# Nanobody variants against Kocuria 4,4'-diaponeurosporenoate glycosyltransferase

Target sequence: MIAAIIPAHDEAARVGHAVTSLHRQTRPPERILVMSDESTDATVDVALRAGAEVLLTVDNLHHRAGALNQALSTVRMEAGDLVLLLDPDTELPAGFLARALTALQDRNVGAVSARASAGGGAAALVRWCALEDVHRSFGRYCDEGPVTGHARLALDLEAVGWRLAAPLEAEQDVPMSDPVGALHRTLAQPVAA

Starting nanobody (VHH): QVQLQESGGGLVQAGGSLRLSCAASGRGISRYFLGWYRQAPGKEREFVATISWGGLTIYADSVKGRFTISRDNAKNTVYLQMNSLKPEDTAVYYCAALRYVVGGGGTVGDDYVDYWGQGTQVTVSS

Predicted starting complex, target first:
């Protein structure tokens, strides 16, 4: 089972495209959860219209990491399940999850990320049991300090003994090019990803 | 810290109409979906409808086309207009504040409701 989690704050212009790209996957996730953190625009309504589940944060003081921690503490997952962490401004090509699953066939690999045009990851597919190992070791899933996003997650996973696959190209394995997807990757959030 | 107070319940004949109101107050009320659930005697509480702060509505299949949820954000009040009432609609109706909904036509059970009102009885006689 794959659960996609999209932390969002005031992303009405982009979150619908992110959710729609998950519906278009050749191997779709079973759940798409938008974790809305104090949004004041139409983020919630756009996510719902796009067919996502929506959960609202409570008293979140830690931005994206805090929203992810609340979402990961709320989902009910089993050890064999996978979590896709996706930024709200990122649109994935249709073959991404299928390629990511191939990378996770090695049982020592805990995560695989998308290579973003700005050099940071905009998406990561992570084993639930690897996230639980991080939580057991550090008392939280995502670090809420000044270094956040996929780079910090990679350090935490390695610290608890998981390997990481080489990052995947966001468009190379799709038979048809997607000009909208290419543009969205250039707009990805490089520091938090 | 959210308080919910229902009104407008009562006895109505089948085919009739009734409008429920729920006054919502408290810190962070805009952080919640508002909605209605109902519980008939001897049955589990079931979802009726929700509405977002922006006005997006979701209905249970059993009430689509007959019930309309709306909200007045200036008054922090949510309404349920119930038309074409049937004896099967007889229940205690609860206003609810919740942080979780599902797009595409449903909600989960009441596990995700953070605050409940005290309920108002609706009785539909044949």
């Amino acid at each position: 089972m794959i659960a996609a989690i999209i932390p969002a704050h005031d992303e009405a212009a982009r979150v619908g495209h992110a959710v729609t790209s998950l519906h278009r996957q050749t191997r779709p996730p079973e759940r798409i959860l938008v974790m809305s953190d104090e949004s004041t625009d139409a983020t919630v309504d756009v996510a719902l219209r796009a067919g996502a589940e929506v959960l609202l944060t409570v008293d979140n003081l830690h931005h994206r990491a805090g929203a992810l921690n609340q979402a990961l503490s709320t989902v009910r997952m089993e050890a064999g399940d996978l979590v896709l962490l996706l930024d709200p401004d990122t649109e994935l090509p249709a073959g991404f999850l299928a390629r990511a699953l191939t990378a996770l066939q090695d049982r020592n690999v805990g995560a695989v990320s998308a290579r973003a045009s700005a050099g940071g990851g905009a998406a990561a597919l992570v084993r639930w049991c690897a996230l639980e190992d991080v939580h057991r070791s550090f008392g939280r899933y995502c670090d809420e300090g000044p270094v956040t996003g996929h780079a910090r997650l990679a350090l935490d996973l390695e610290a608890v003994g998981w390997r990481l696959a080489a990052p995947l190209e966001a468009e190379q394995d799709v038979p048809m090019s997607d000009p909208v997807g290419a543009l969205h990757r250039t707009l990805a959030q490089p520091v938090a990803a | 810290q959210v308080q919910l107070q229902e009104s407008g319940g009562g006895l109505v004949q089948a085919g009739g109409s009734l409008r429920l109101s729920c006054a919502a107050s408290g810190r962070g009320i805009s952080r919640y979906f508002l909605g209605w659930y109902r519980q008939a005697p001897g049955k589990e509480r079931e979802f009726v409808a929700t509405i977002s702060w922006g006005g997006l509505t979701i209905y249970a299949d059993s009430v689509k086309g007959r019930f309309t949820i709306s909200r007045d954000n200036a008054k922090n009040t949510v309404y349920l207009q119930m038309n074409s009432l049937k004896p099967e609609d007889t229940a205690v109706y609860y206003c609810a504040a919740l942080r979780y909904v599902v797009g595409g036509g449903g909600t989960v059970g009441d596990d995700y409701v953070d605050y409940w009102g005290q309920g108002t009885q609706v009785t539909v006689s044949s």

The target was 4,4'-diaponeurosporenoate glycosyltransferase from Kocuria, possibly a single domain of it. Its site combined a helical face (V44, D45, L48, R49), a strand (E53 to L56) and nearby loop residues, including S39, A52 and V58. The nanobody's CDR2 faced the helix, CDR3 ran along the strand, and CDR1 reached both. Numbering is sequential along each chain and follows no antibody scheme.

All structures and effects on binding described here were computed, not measured experimentally. Each variant added a mutation to the reference, the best design up to that point, and was compared with it.

## The helix–strand junction and the strand edge

F33Y, in CDR1, was predicted to weaken binding greatly. The phenylalanine had rested against target V44, L48, V54 and L56, a hydrophobic patch spanning helix and strand. Tyrosine kept only the helix contacts, suggesting that its hydroxyl fitted poorly there. Elsewhere, binder L56 lost contact with target R49, and binder R99 gained target L55.

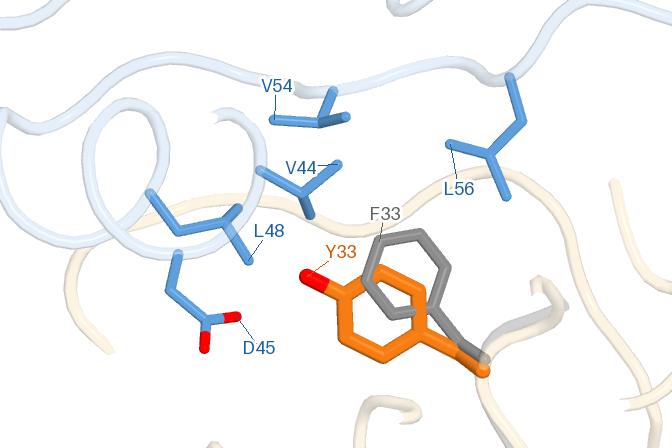
F33Y with target V44, D45, L48, V54 and L56, showing the old side chain in gray, the new in orange and target residues in blue. Only one of the repeated predictions is pictured each time, with dashes for its possible hydrogen bonds; a bond that most other predictions lack is treated as absent in the text.

R99F, in CDR3, was expected to reduce affinity. Arginine had lain against target L56 and V58 and hydrogen-bonded to the L56 backbone through both its main chain and its side chain. Phenylalanine kept the main-chain bond and shifted onto target L55, but its ring could not supply the side-chain bond. Binder V101 also lost contact with target L48.

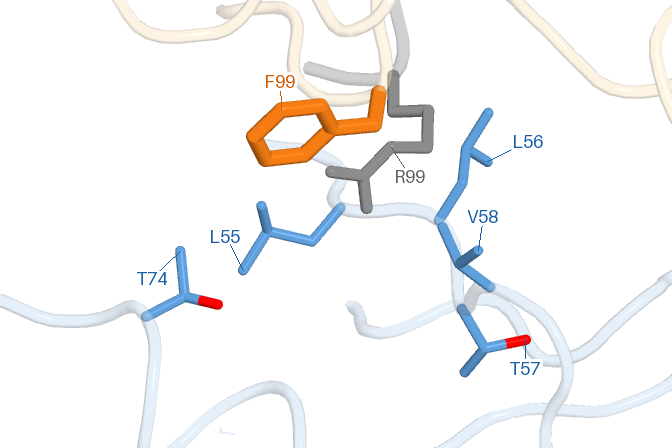
R99F beside target L55, L56, T57 and V58.

Predicted binding was about the same with G103D, further along CDR3. Glycine had formed a backbone hydrogen bond with target A52, whereas aspartate found no stable partner, so that bond may have contributed little. The reference kept glycine.

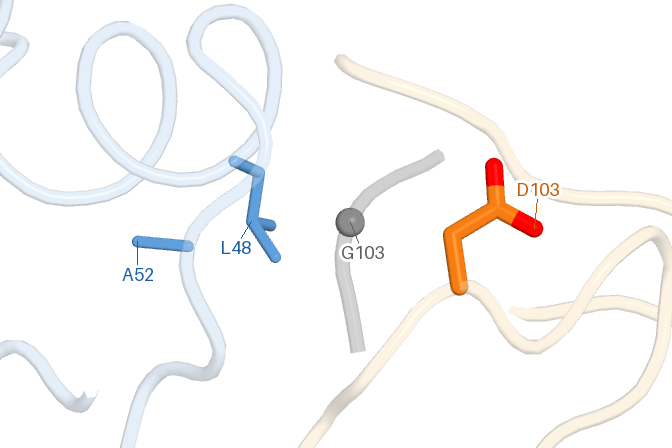
G103D near target L48 and A52.

A large drop in affinity was expected from F33L. Where phenylalanine had covered the hydrophobic patch, leucine only grazed target L56. Hydrophobic character alone was apparently insufficient without the reach and flat face of the ring.

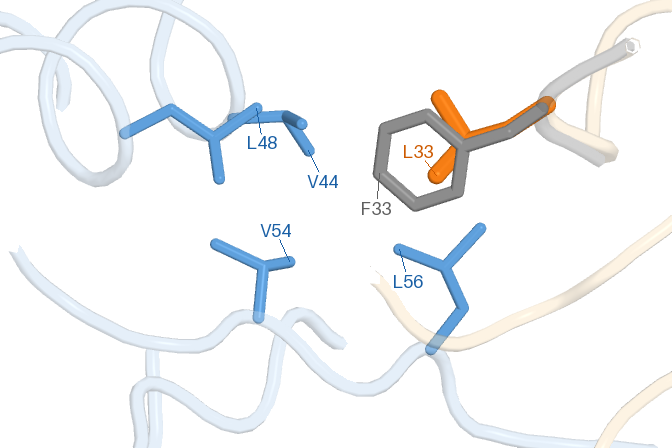
F33L with target V44, L48, V54 and L56.

The R99S variant was predicted to bind more weakly. Serine preserved the main-chain bond and some packing with target L56, but lost the side-chain bond and the contact with target V58, probably because it was too short.

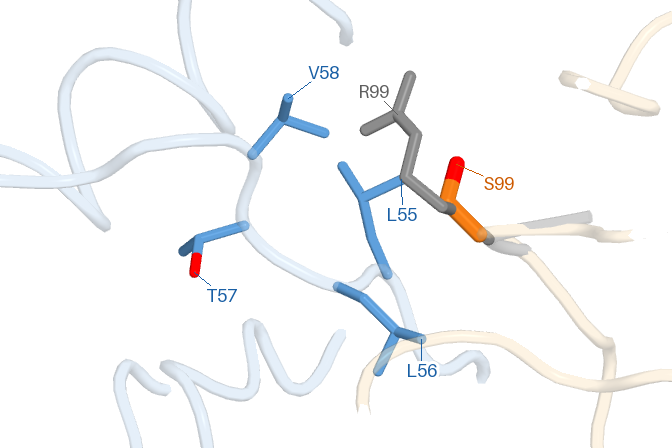
R99S alongside target L55 to V58.

## The helix face

L56Y, in the binder's CDR2, was predicted to strengthen binding and entered the reference. Leucine had contacted target D45, L48 and R49; tyrosine lay on just L48 and R49, while binder R31 picked up target E38. A broad ring may have suited the leucine and the long arginine side chain better than a branched group did.

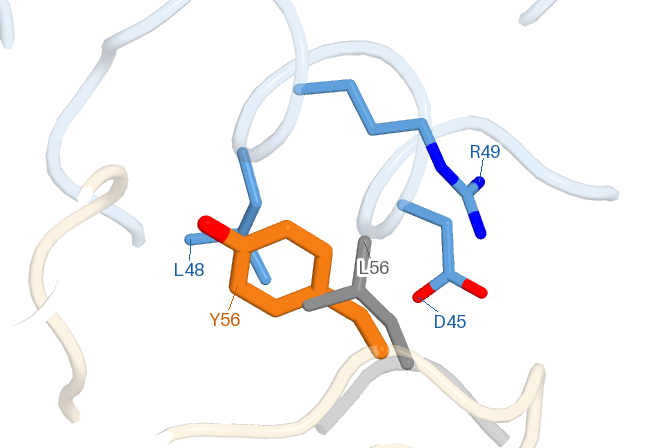
Binder L56Y with target D45, L48 and R49.

G54D, also in CDR2, was expected to lower affinity. Glycine had only brushed target D45, and aspartate pressed a second negative charge against it. Repulsion was a plausible cause, as was the loss of glycine's small size and backbone freedom. The contact between binder R31 and target E38 also disappeared.

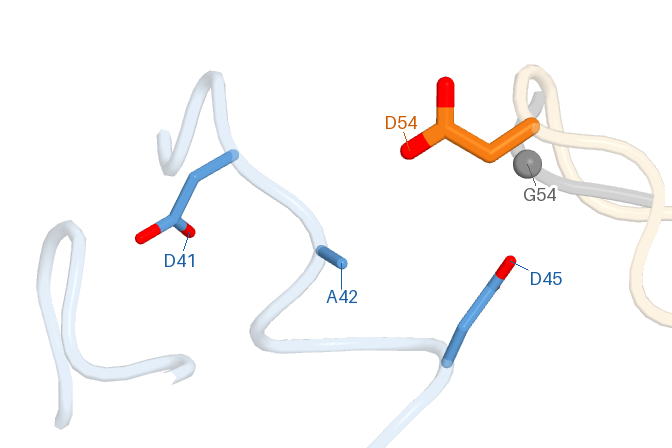
Binder G54D near target D41, A42 and D45.

V101G, in CDR3, was expected to enhance affinity and was carried forward. Glycine gave up valine's contact with the helix at target L48 but retained the backbone hydrogen bond to target V54. The contacts did not explain the gain, though a more flexible loop might have settled more easily along the strand.

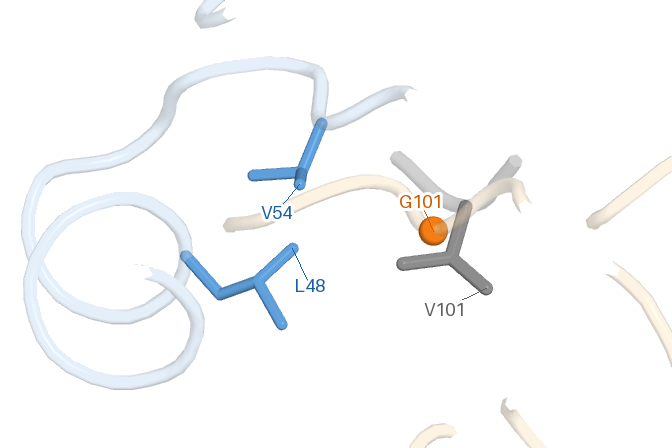
V101G with target L48 and V54.

## The strand and its neighbouring loops

With R99D, binding was predicted to weaken. Aspartate maintained the backbone pairing and packing with target L56 but did not reach target V58. The mutation both shortened the side chain and reversed its charge, so the two effects could not be separated.

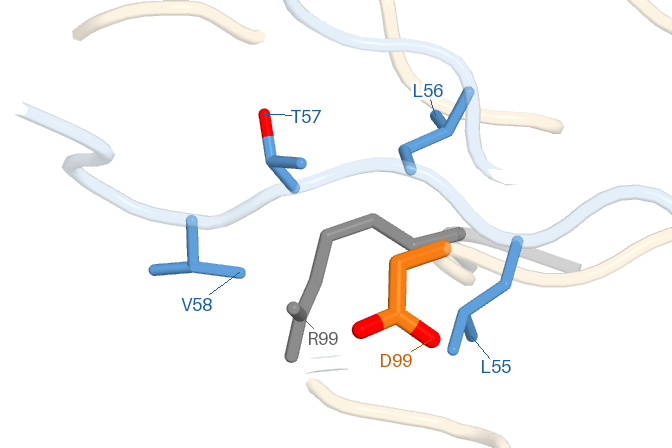
R99D beside target L55 to V58.

Y100L, in CDR3, left the expected affinity essentially unchanged and was not adopted. Tyrosine had hydrogen-bonded to target E53 and leaned on both E53 and L55, whereas leucine touched only L55. The interactions with target E53 therefore seemed dispensable.

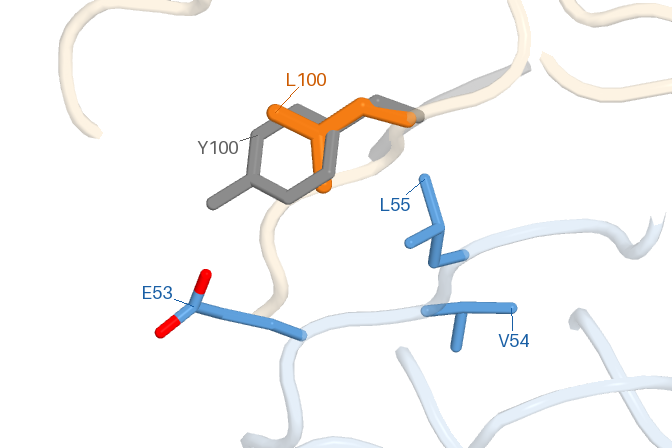
Y100L with target E53, V54 and L55.

Stronger binding was predicted for R31H, in CDR1, and this variant became the reference. Although the arginine had formed a salt bridge with target D59 in the starting model, by now it merely skimmed target E38, T40 and L56. Histidine made similarly faint contact with target S39 and L56, and binder Y112 lost its contacts with target L55 and T74. None of this offered a clear reason for the improvement.

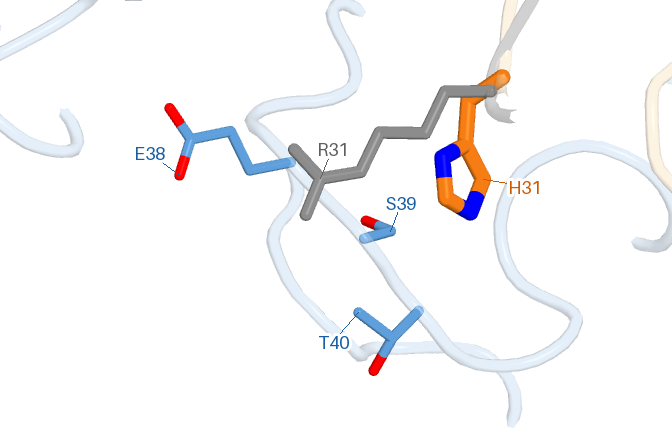
R31H near target E38, S39 and T40.

## The helix and the adjoining hydrophobic patch

Binder Y56F was predicted to have little effect on binding, and tyrosine stayed. Both rings sat against target L48 and R49, suggesting that the advantage over leucine came from the aromatic ring and did not require the hydroxyl.

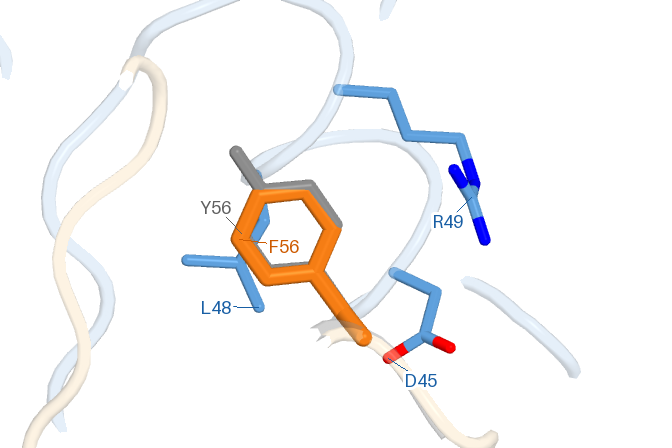
Binder Y56F with target D45, L48 and R49.

S52R, in CDR2, was expected to reduce affinity sharply. Serine had hydrogen-bonded to target D45. Arginine, despite its complementary charge, formed no salt bridge there and lay against target V44 instead. It was probably too long to reproduce the geometry of the short polar contact.

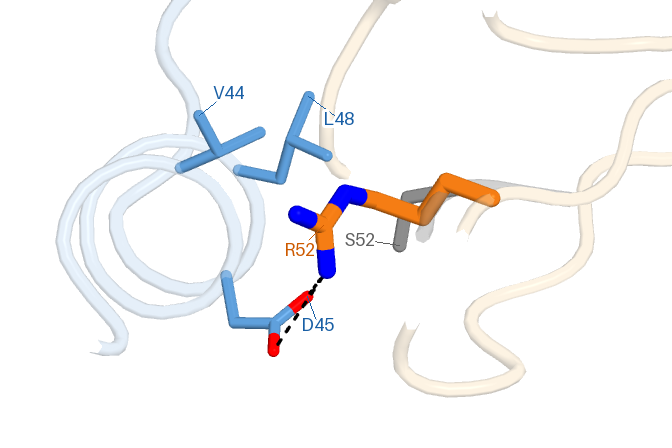
Binder S52R with target V44, D45 and L48.

F33M was predicted to weaken binding. Of the patch that phenylalanine had covered, methionine held only target V54, and a new hydrogen bond from the backbone of binder G54 to target D45 did not make up the difference. A flexible chain seemed unable to bridge helix and strand as the ring had.

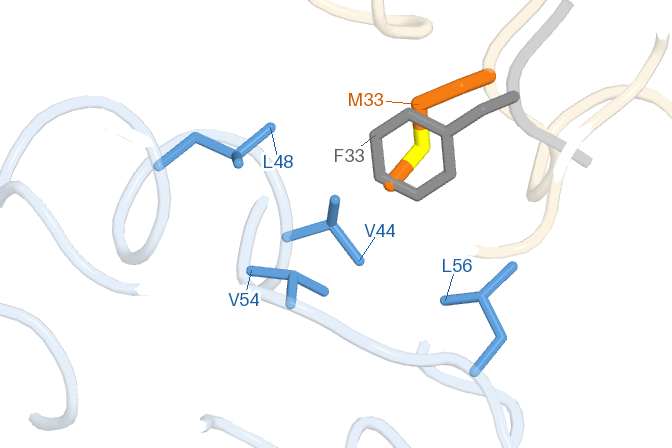
F33M beside target V44, L48, V54 and L56.

Lower affinity was expected for binder G54R. In place of glycine's light touch on target D45, arginine hydrogen-bonded to the backbone of target T40 and met D41 and A42. Since both charges had now fared worse here despite added contact, the CDR2 loop probably depended on glycine's compactness or backbone conformation.

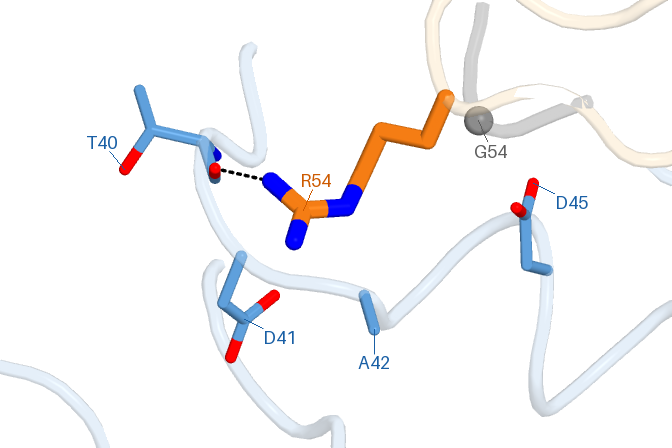
Binder G54R with target T40, D41, A42 and D45.

## The end of the strand and the CDR1 rim

R99M was expected to reduce affinity. Methionine reproduced arginine's packing on target L56 and V58 and its main-chain bond, lacking only the side-chain bond to the L56 backbone. This pointed to a role for arginine's charged, hydrogen-bonding tip beyond length alone, although that bond had not appeared in every reference model.

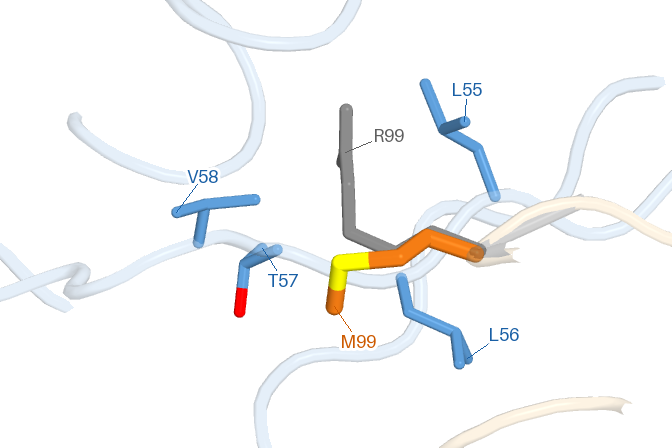
R99M alongside target L55 to V58.

For H31T, the prediction was weaker binding. Histidine had lightly touched target S39 and L56, and threonine grazed only L56. Such marginal contacts left the preference largely unexplained.

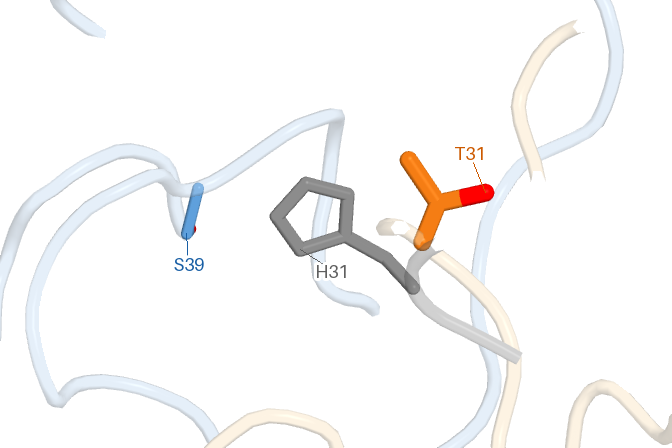
H31T near target S39.

Y32F, in CDR1, made no appreciable difference to predicted binding and was not kept. Either ring only just reached target L56, so the hydroxyl appeared to do little at the interface.

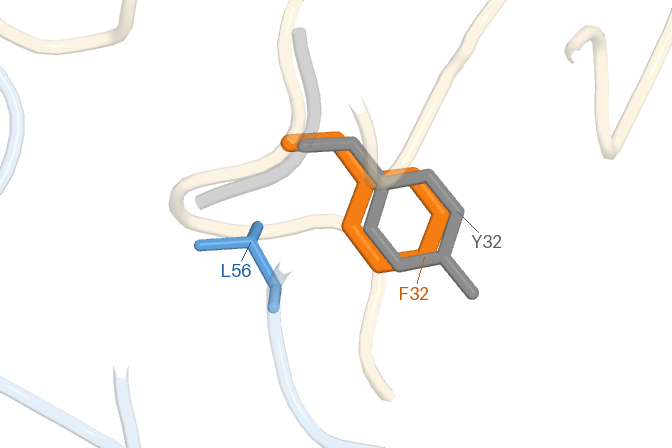
Y32F near target L56.

## The whole interface

The best design carried L56Y+V101G+R31H and was predicted to bind far more strongly than the starting nanobody, with a confidently modelled interface.

Final nanobody: QVQLQESGGGLVQAGGSLRLSCAASGRGISHYFLGWYRQAPGKEREFVATISWGGYTIYADSVKGRFTISRDNAKNTVYLQMNSLKPEDTAVYYCAALRYGVGGGGTVGDDYVDYWGQGTQVTVSS

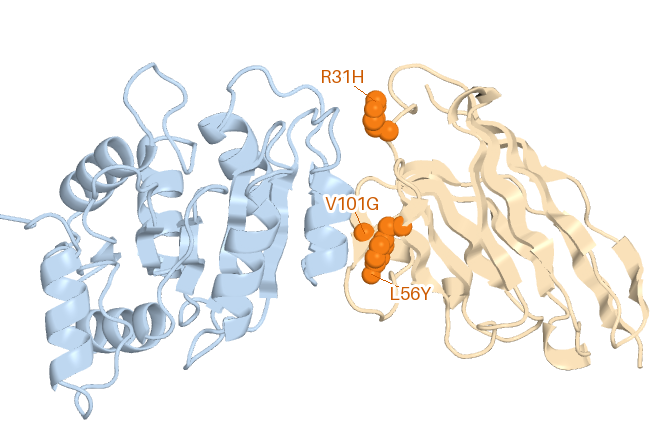
The final complex, with the target in pale blue, the binder in pale orange and side chains that differ from the start as orange spheres.

The predictions favored a binder that covered the target's hydrophobic patch and paired with its strand. Binder F33 was the best fit for target V44, L48, V54 and L56. On the helix, the preferred partners were a small hydrogen-bonding serine at binder position 52 for target D45, and an aromatic ring at binder position 56 for target L48 and R49. Along the strand, binder R99 and G101 made backbone bonds to target L56 and V54, with arginine adding a side-chain bond and reaching target V58. Histidine was favored at binder position 31 for unclear reasons, while positions 32, 100 and 103 tolerated the substitutions tried.

The predictions argued against adding a hydroxyl to binder F33 or removing its ring, replacing R99 even with a long hydrophobic residue, and placing a charged side chain at binder position 52 or 54, even an arginine that seemed to complement target D45.